Designing a nanobody against sporulation-control protein Spo0M

Target, sporulation-control protein Spo0M: MFQKFLASVGIGSAKVDTVLERDEYTVGEEIVGKVHITGGSVSQEIESIYLTLSTSYVREVDDKKVTATYDLERVRLTDPFSVEPNEKVEIPFSFLMPIEAPLTLGMKTVWVHTGLDIKRSIDPSDRDYIQVLPNALLNSVLNSVNQLGFKARHVECEELPYRLRKQVPFAQEFEFIPVSGEYYGKLDELELLILPSVHDRLEIIMEVDRKSRGLAGLFAEALDLDEKVIRFTVTNEDIPTMQQKINNNIF

Starting nanobody, numbered sequentially along the chain: QVQLVESGGGLVQPGGSLRLSCVDSRSIVSIAWSNWYRQAPGKERELVAALSREGRTYYADSVKGRFTISRDNAKNTVYLQMRDLKPEDTAVYYCNLFTLASLFGNPWGQGTQVTVSS

Nothing here was tested at the bench: all structures and effects on binding are computed predictions.

Round 1. With L103Y and N106H, predicted affinity stays about level. Binder L103, in CDR3, lies against target L105, L142, F174 and F176 and makes a backbone hydrogen bond to A152. Tyrosine keeps only L105 of those side-chain partners, lies against A152 and V155, and loses the bond, so new packing may offset old. Binder position 106 grazes target N146 either way. The starting design remains the current lead.

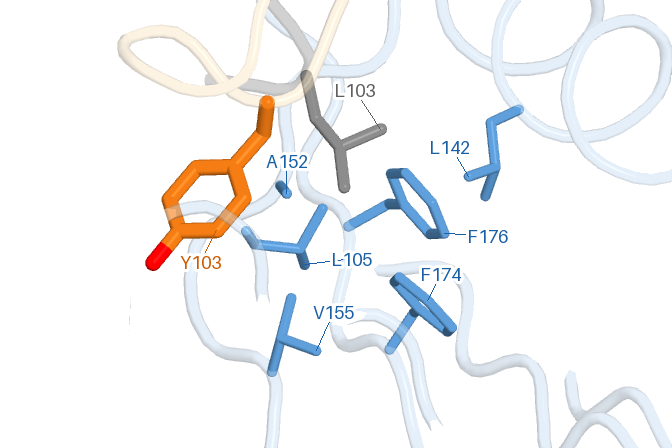
Binder L103Y beside target L105, L142, A152, V155, F174 and F176, with the old side chain gray, the new one orange and target residues blue. Throughout, dashed lines are the polar contacts of just the one model drawn; some don't hold up in repeat predictions, and the text doesn't count them.

Round 2. Once R53L and F98Y are in the sequence, expected affinity is far lower. In the lead, CDR2 residue R53 forms a salt bridge with target E24, and CDR3 residue F98 rests against target P134 and L142. The variant cannot be placed reliably, so its contacts are unknown. Removing the charge or pushing a hydroxyl against a nonpolar surface could each be costly. Neither substitution is kept.

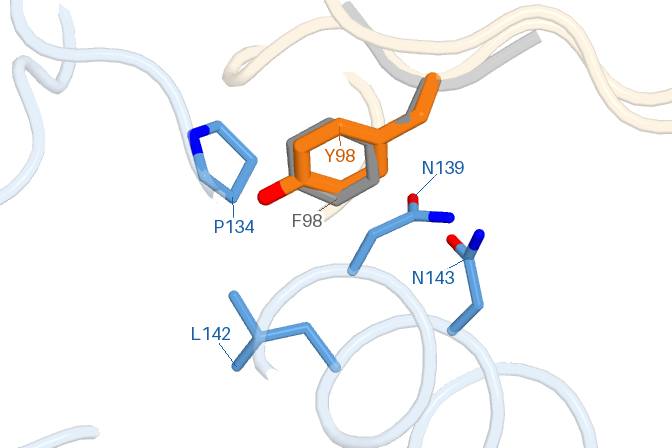
Binder F98Y with target P134, N139, L142 and N143.

Round 3. Consider Y58I and L103W, which leave predicted binding about the same. Binder position 58, in CDR2, trades target I239 for A136. Tryptophan at binder 103 keeps target L105, L142 and F174 and lies against A152 and V155, but gives up F176 and the backbone bond. This hydrophobic patch seems to accept larger side chains without rewarding them. The lead is unchanged.

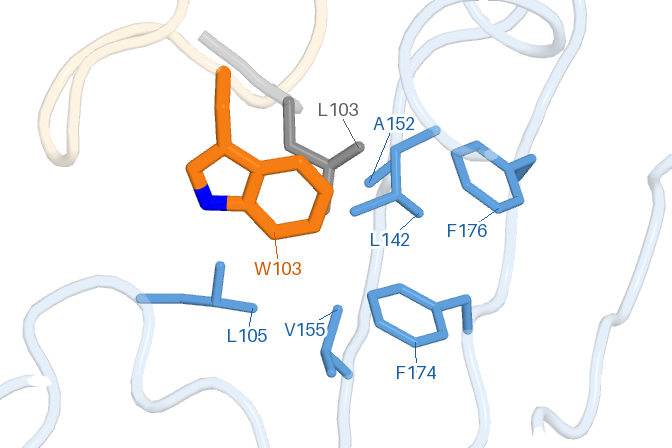
Binder L103W among target L105, L142, A152, V155, F174 and F176.

Round 4. Introduced into the binder, F98D and G105K sharply reduce computed affinity. No dependable pose emerges. Aspartate would put a charge where binder F98 covers target P134 and L142, while lysine replaces a flexible CDR3 glycine that brushes target K151, inviting repulsion. Either could explain the loss, and both are dropped.

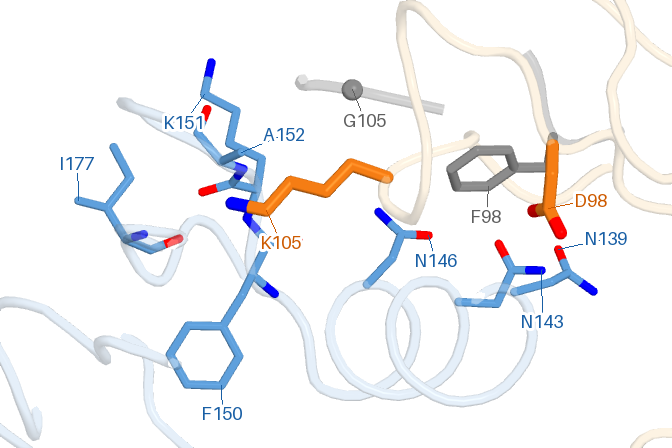
Binder F98D and G105K, laid onto the earlier design's pose, near target N139, N143, N146 and K151.

Round 5. Binding after N96A and F104I is predicted to be weaker. In CDR3, alanine loses the faint contact of N96 with target N143. Binder F104 lies against target A152 and V155, whereas isoleucine only skims N146, K151 and A152. Binder L100 also leaves target L105, and binder L103 loses its backbone bond to A152, suggesting that the loop sits less snugly. The lead stands.

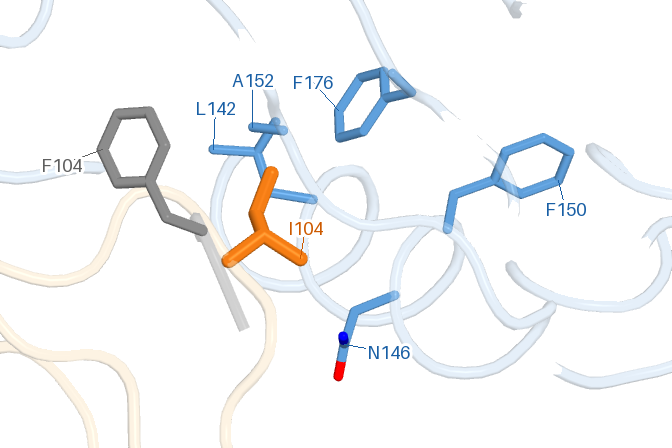
Binder F104I, with the old binder laid onto the new pose, near target L142, N146, F150, A152 and F176.

Round 6. With N96R and F104Y, affinity will probably fall steeply. The variant has no trustworthy placement. Arginine may be too long for the spot where binder N96 approaches target N143, and tyrosine adds a hydroxyl to the ring beside target A152 and V155. Their effects cannot be separated, and neither goes forward.

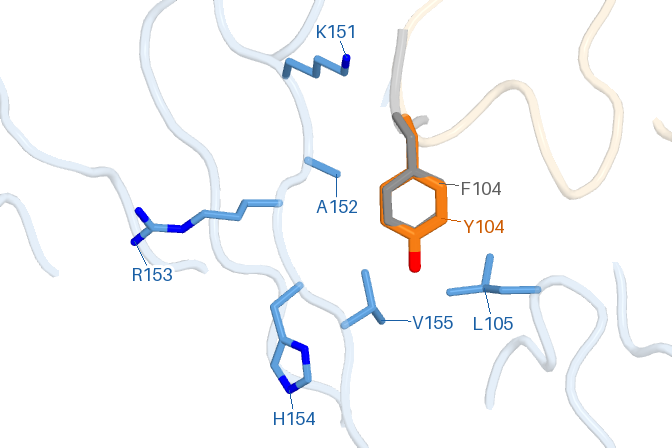
Binder F104Y near target L105, K151, A152 and V155.

Round 7. Once Y58R and L100F are in place, predicted affinity is essentially unchanged. Binder R58 still lies against target I239, presumably through its hydrocarbon stem. In CDR3, F100 retains the leucine's contacts with target L105, Q131 and L133 and adds G106. Meanwhile, binder R53 switches its salt bridge from target E24 to E29. Both substituted positions appear tolerant, but the lead stays as it is.

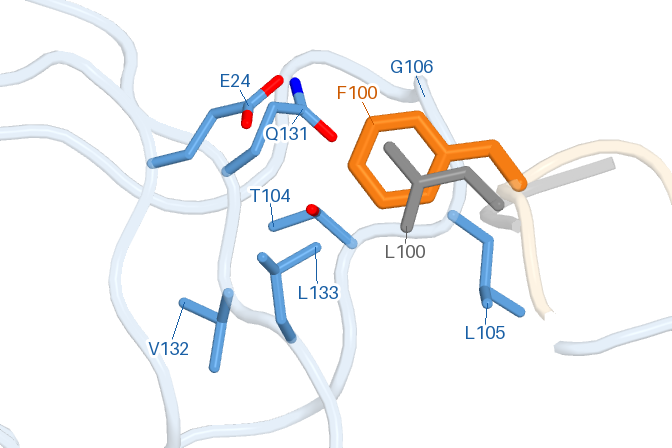
Binder L100F with target L105, G106, Q131 and L133.

Round 8. Take A32V and F98M, which make little difference to modelled binding. Valine in CDR1 keeps target L133 and adds P134. Methionine at binder 98 keeps target L142 and exchanges P134 for N139, so a flexible nonpolar chain can apparently stand in for the ring. Elsewhere, binder Y37 gains a hydrogen bond to target N143, while binder L100 loses target Q131 and L133. The pair is not adopted.

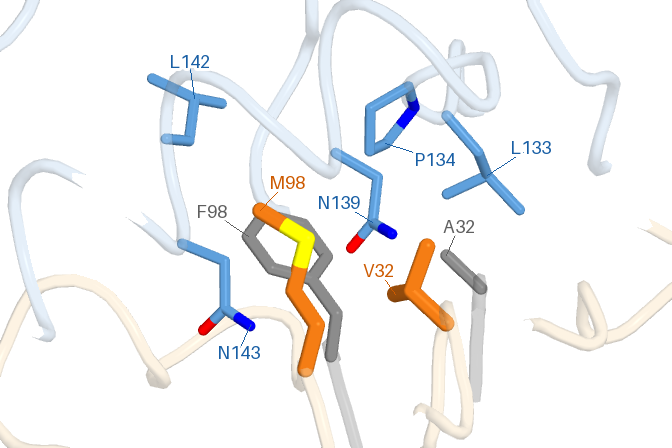
Binder F98M and A32V with target L133, P134, N139, L142 and N143.

Round 9. Introduced together, I31T and Y59N improve predicted affinity. Binder position 31, in CDR1, has no persistent target contact before or after, and position 59, in CDR2, goes from none to a light touch on target P240. These contacts do not explain the gain. The effect may be indirect, since binder W33 and F98 now sit differently along the target helix bearing N143. This variant becomes the current lead.

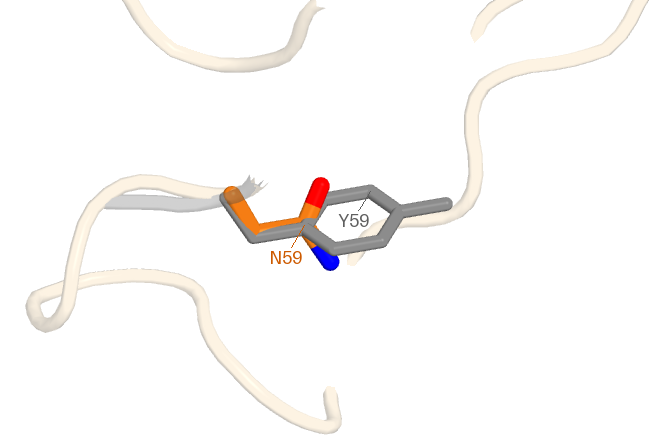
Binder Y59N, with the old binder laid onto the new pose and no target residue close enough to draw.

Round 10. Binding after W33Y and G105W is expected to be much weaker. In the lead, CDR1 residue W33 spreads across target A136, N139, S140, N143 and I239. Tyrosine keeps A136 and N139, but shifts toward P134 and N135 and hydrogen-bonds to the P134 backbone, much as W33 did at the start. Binder W105 loses the glycine's slight contact with target K151. A smaller ring at 33 or a constrained CDR3 may be responsible, and both are discarded.

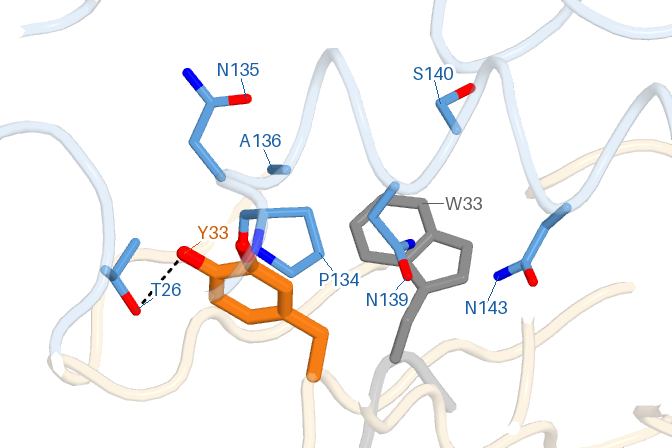
Binder W33Y with target P134, N135, A136, N139, S140 and N143.

Round 11. With F98A and N106R, affinity will probably drop a long way. The variant finds no convincing pose. Binder F98 now covers target L142, N143 and N146, a surface that alanine is too small to span. Binder N106 only skirts target N146 and Q147, which makes the missing ring the likelier cause, though arginine may contribute. The lead is retained.

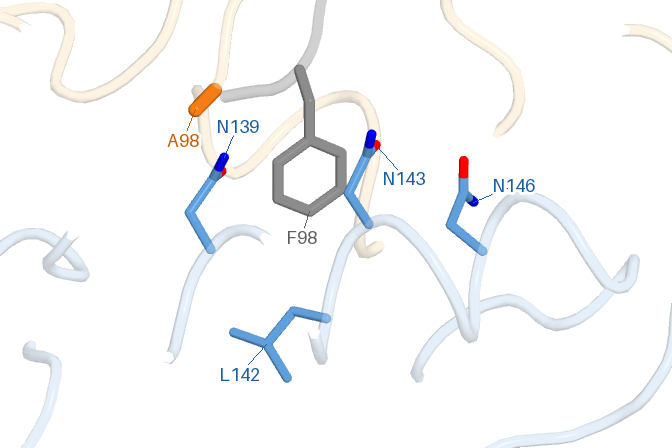
Binder F98A facing target N139, L142, N143 and N146.

Round 12. Once S34L and F104W are in the sequence, predicted affinity is much higher. In the lead, binder F104 rests against target A152 alone; tryptophan keeps that contact and reaches target L105, plausibly covering more hydrophobic surface with its broader ring. CDR1 position 34 has no lasting target contact as serine or leucine, but might stabilize the nanobody itself. The credit cannot be divided, and both substitutions enter the current lead.

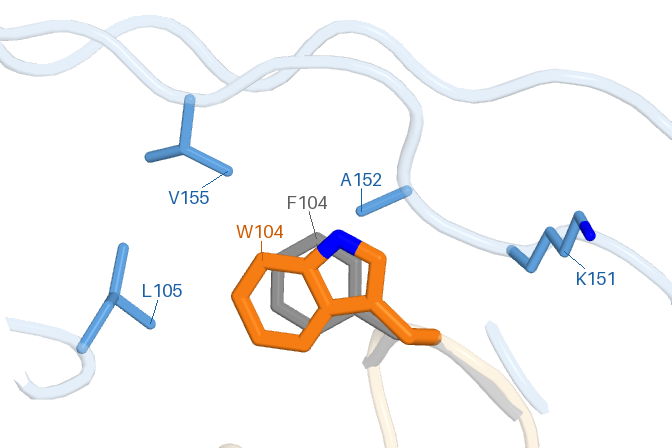
Binder F104W with target L105, K151, A152 and V155.

Round 13. Now consider N96K and L100P, which are predicted to hurt binding badly. The binding geometry becomes uncertain. In the lead, binder N96 hydrogen-bonds to target N143, and binder L100 nestles against target L103, L105 and P134. Lysine may overshoot that polar partner, while proline shortens the nonpolar reach and restricts the CDR3 backbone. Neither is carried forward.

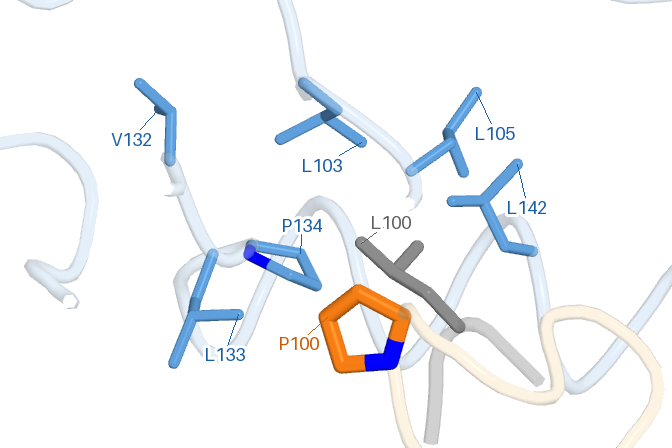
Binder L100P, laid onto the earlier design's pose, near target L103, L105, L133 and P134.

Round 14. Introduced into the lead, N59I and F98Y severely compromise computed affinity. The model cannot settle on a pose. Binder N59 only brushes target P240, whereas F98 lies against target L142, N143 and N146. F98Y has now accompanied a large loss with two different partners, which casts suspicion on its hydroxyl without proving the case. The lead holds.

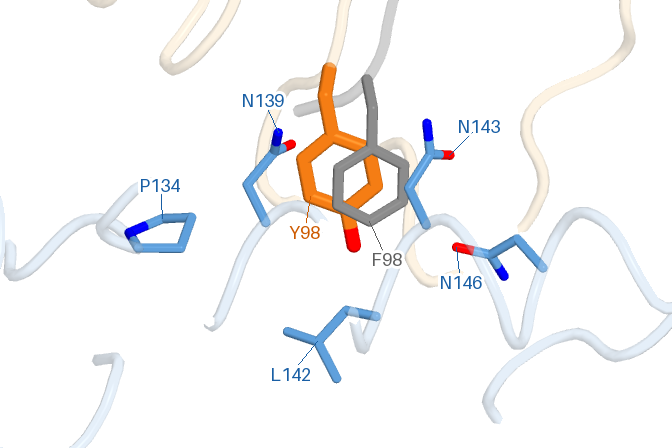
Binder F98Y beside target P134, N139, L142, N143 and N146.

Round 15. Binding after N35D and R53L is predicted to be greatly reduced. No reliable arrangement is found. In the lead, binder R53 hydrogen-bonds to target T26 and forms a salt bridge with E29, despite the like charge of nearby R22. Leucine can do neither. Aspartate also brings a charge to CDR1 position 35, at the edge of target N143. Both substitutions are set aside.

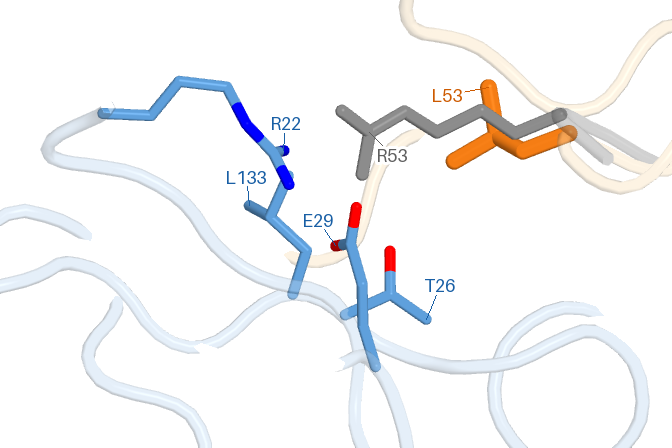
Binder R53L, laid onto the earlier design's pose, near target R22, T26, E29 and L133.

Round 16. With S52T and F98P, expected affinity falls sharply. The variant's position on the target is unresolved. Threonine adds a methyl group in CDR2, where serine grazes target A136. Proline removes the ring covering target L142, N143 and N146 and may distort CDR3, making it the more plausible cause. The lead is unchanged.

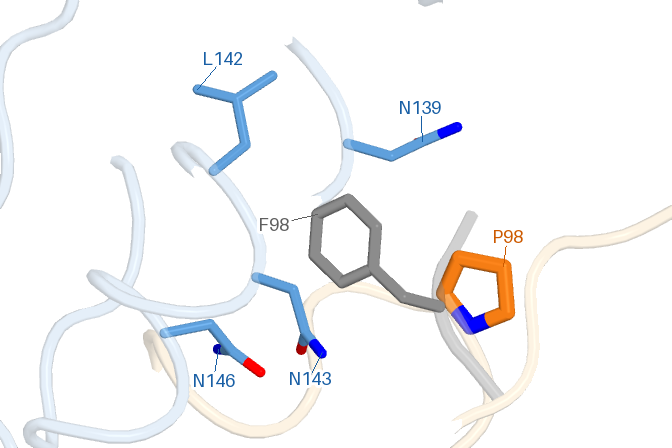
Binder F98P facing target N139, L142, N143 and N146.

The best design overall comes from round 12 and carries I31T, S34L, Y59N and F104W. It is predicted to bind far better than the start, with a confidently modelled interface.

Final nanobody: QVQLVESGGGLVQPGGSLRLSCVDSRSIVSTAWLNWYRQAPGKERELVAALSREGRTYNADSVKGRFTISRDNAKNTVYLQMRDLKPEDTAVYYCNLFTLASLWGNPWGQGTQVTVSS

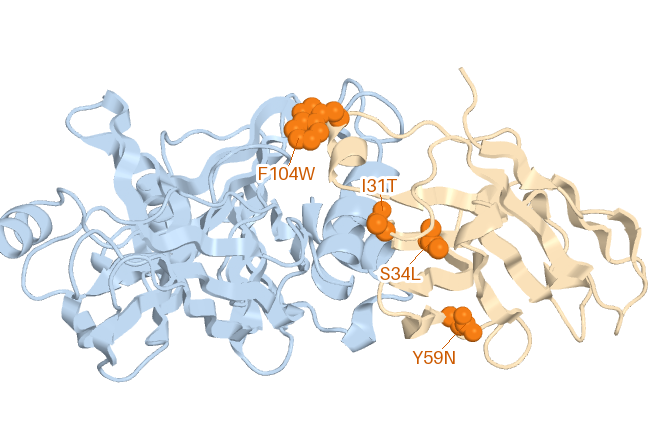
The whole final complex, with the target pale blue, the binder pale orange and side chains that differ from the start as orange spheres.

The predictions favor broad nonpolar coverage of this target, supported by a few polar contacts. Binder W33 spans the target helix from A136 to N143 and reaches I239, while F98 covers L142, N143 and N146. Position 98 seems to need a sizeable, wholly nonpolar side chain, either phenylalanine or methionine. In CDR3, L100, L103 and W104 cover the target patch formed by L103, L105, P134, L142, A152, F174 and F176. Tryptophan is favored at binder 104, while 100 and 103 tolerate aromatics without evident gain.

Around these, the predictions favor binder R53 for target T26 and E29, and N96 and Y37 for hydrogen bonds to target N143. Binder L47, Y58 and W108 add packing at target P240, I239 and Q147, with some freedom at 58. T31, L34 and N59 are worth keeping despite having little or no target contact.

The predictions argue against small, charged or hydroxyl-bearing residues at binder 98, long cations at 96, proline at 100, leucine at 53, tyrosine at 33, isoleucine or tyrosine at 104, and bulky replacements for G105. Every substitution was tried with a partner, so each of these preferences is an inference.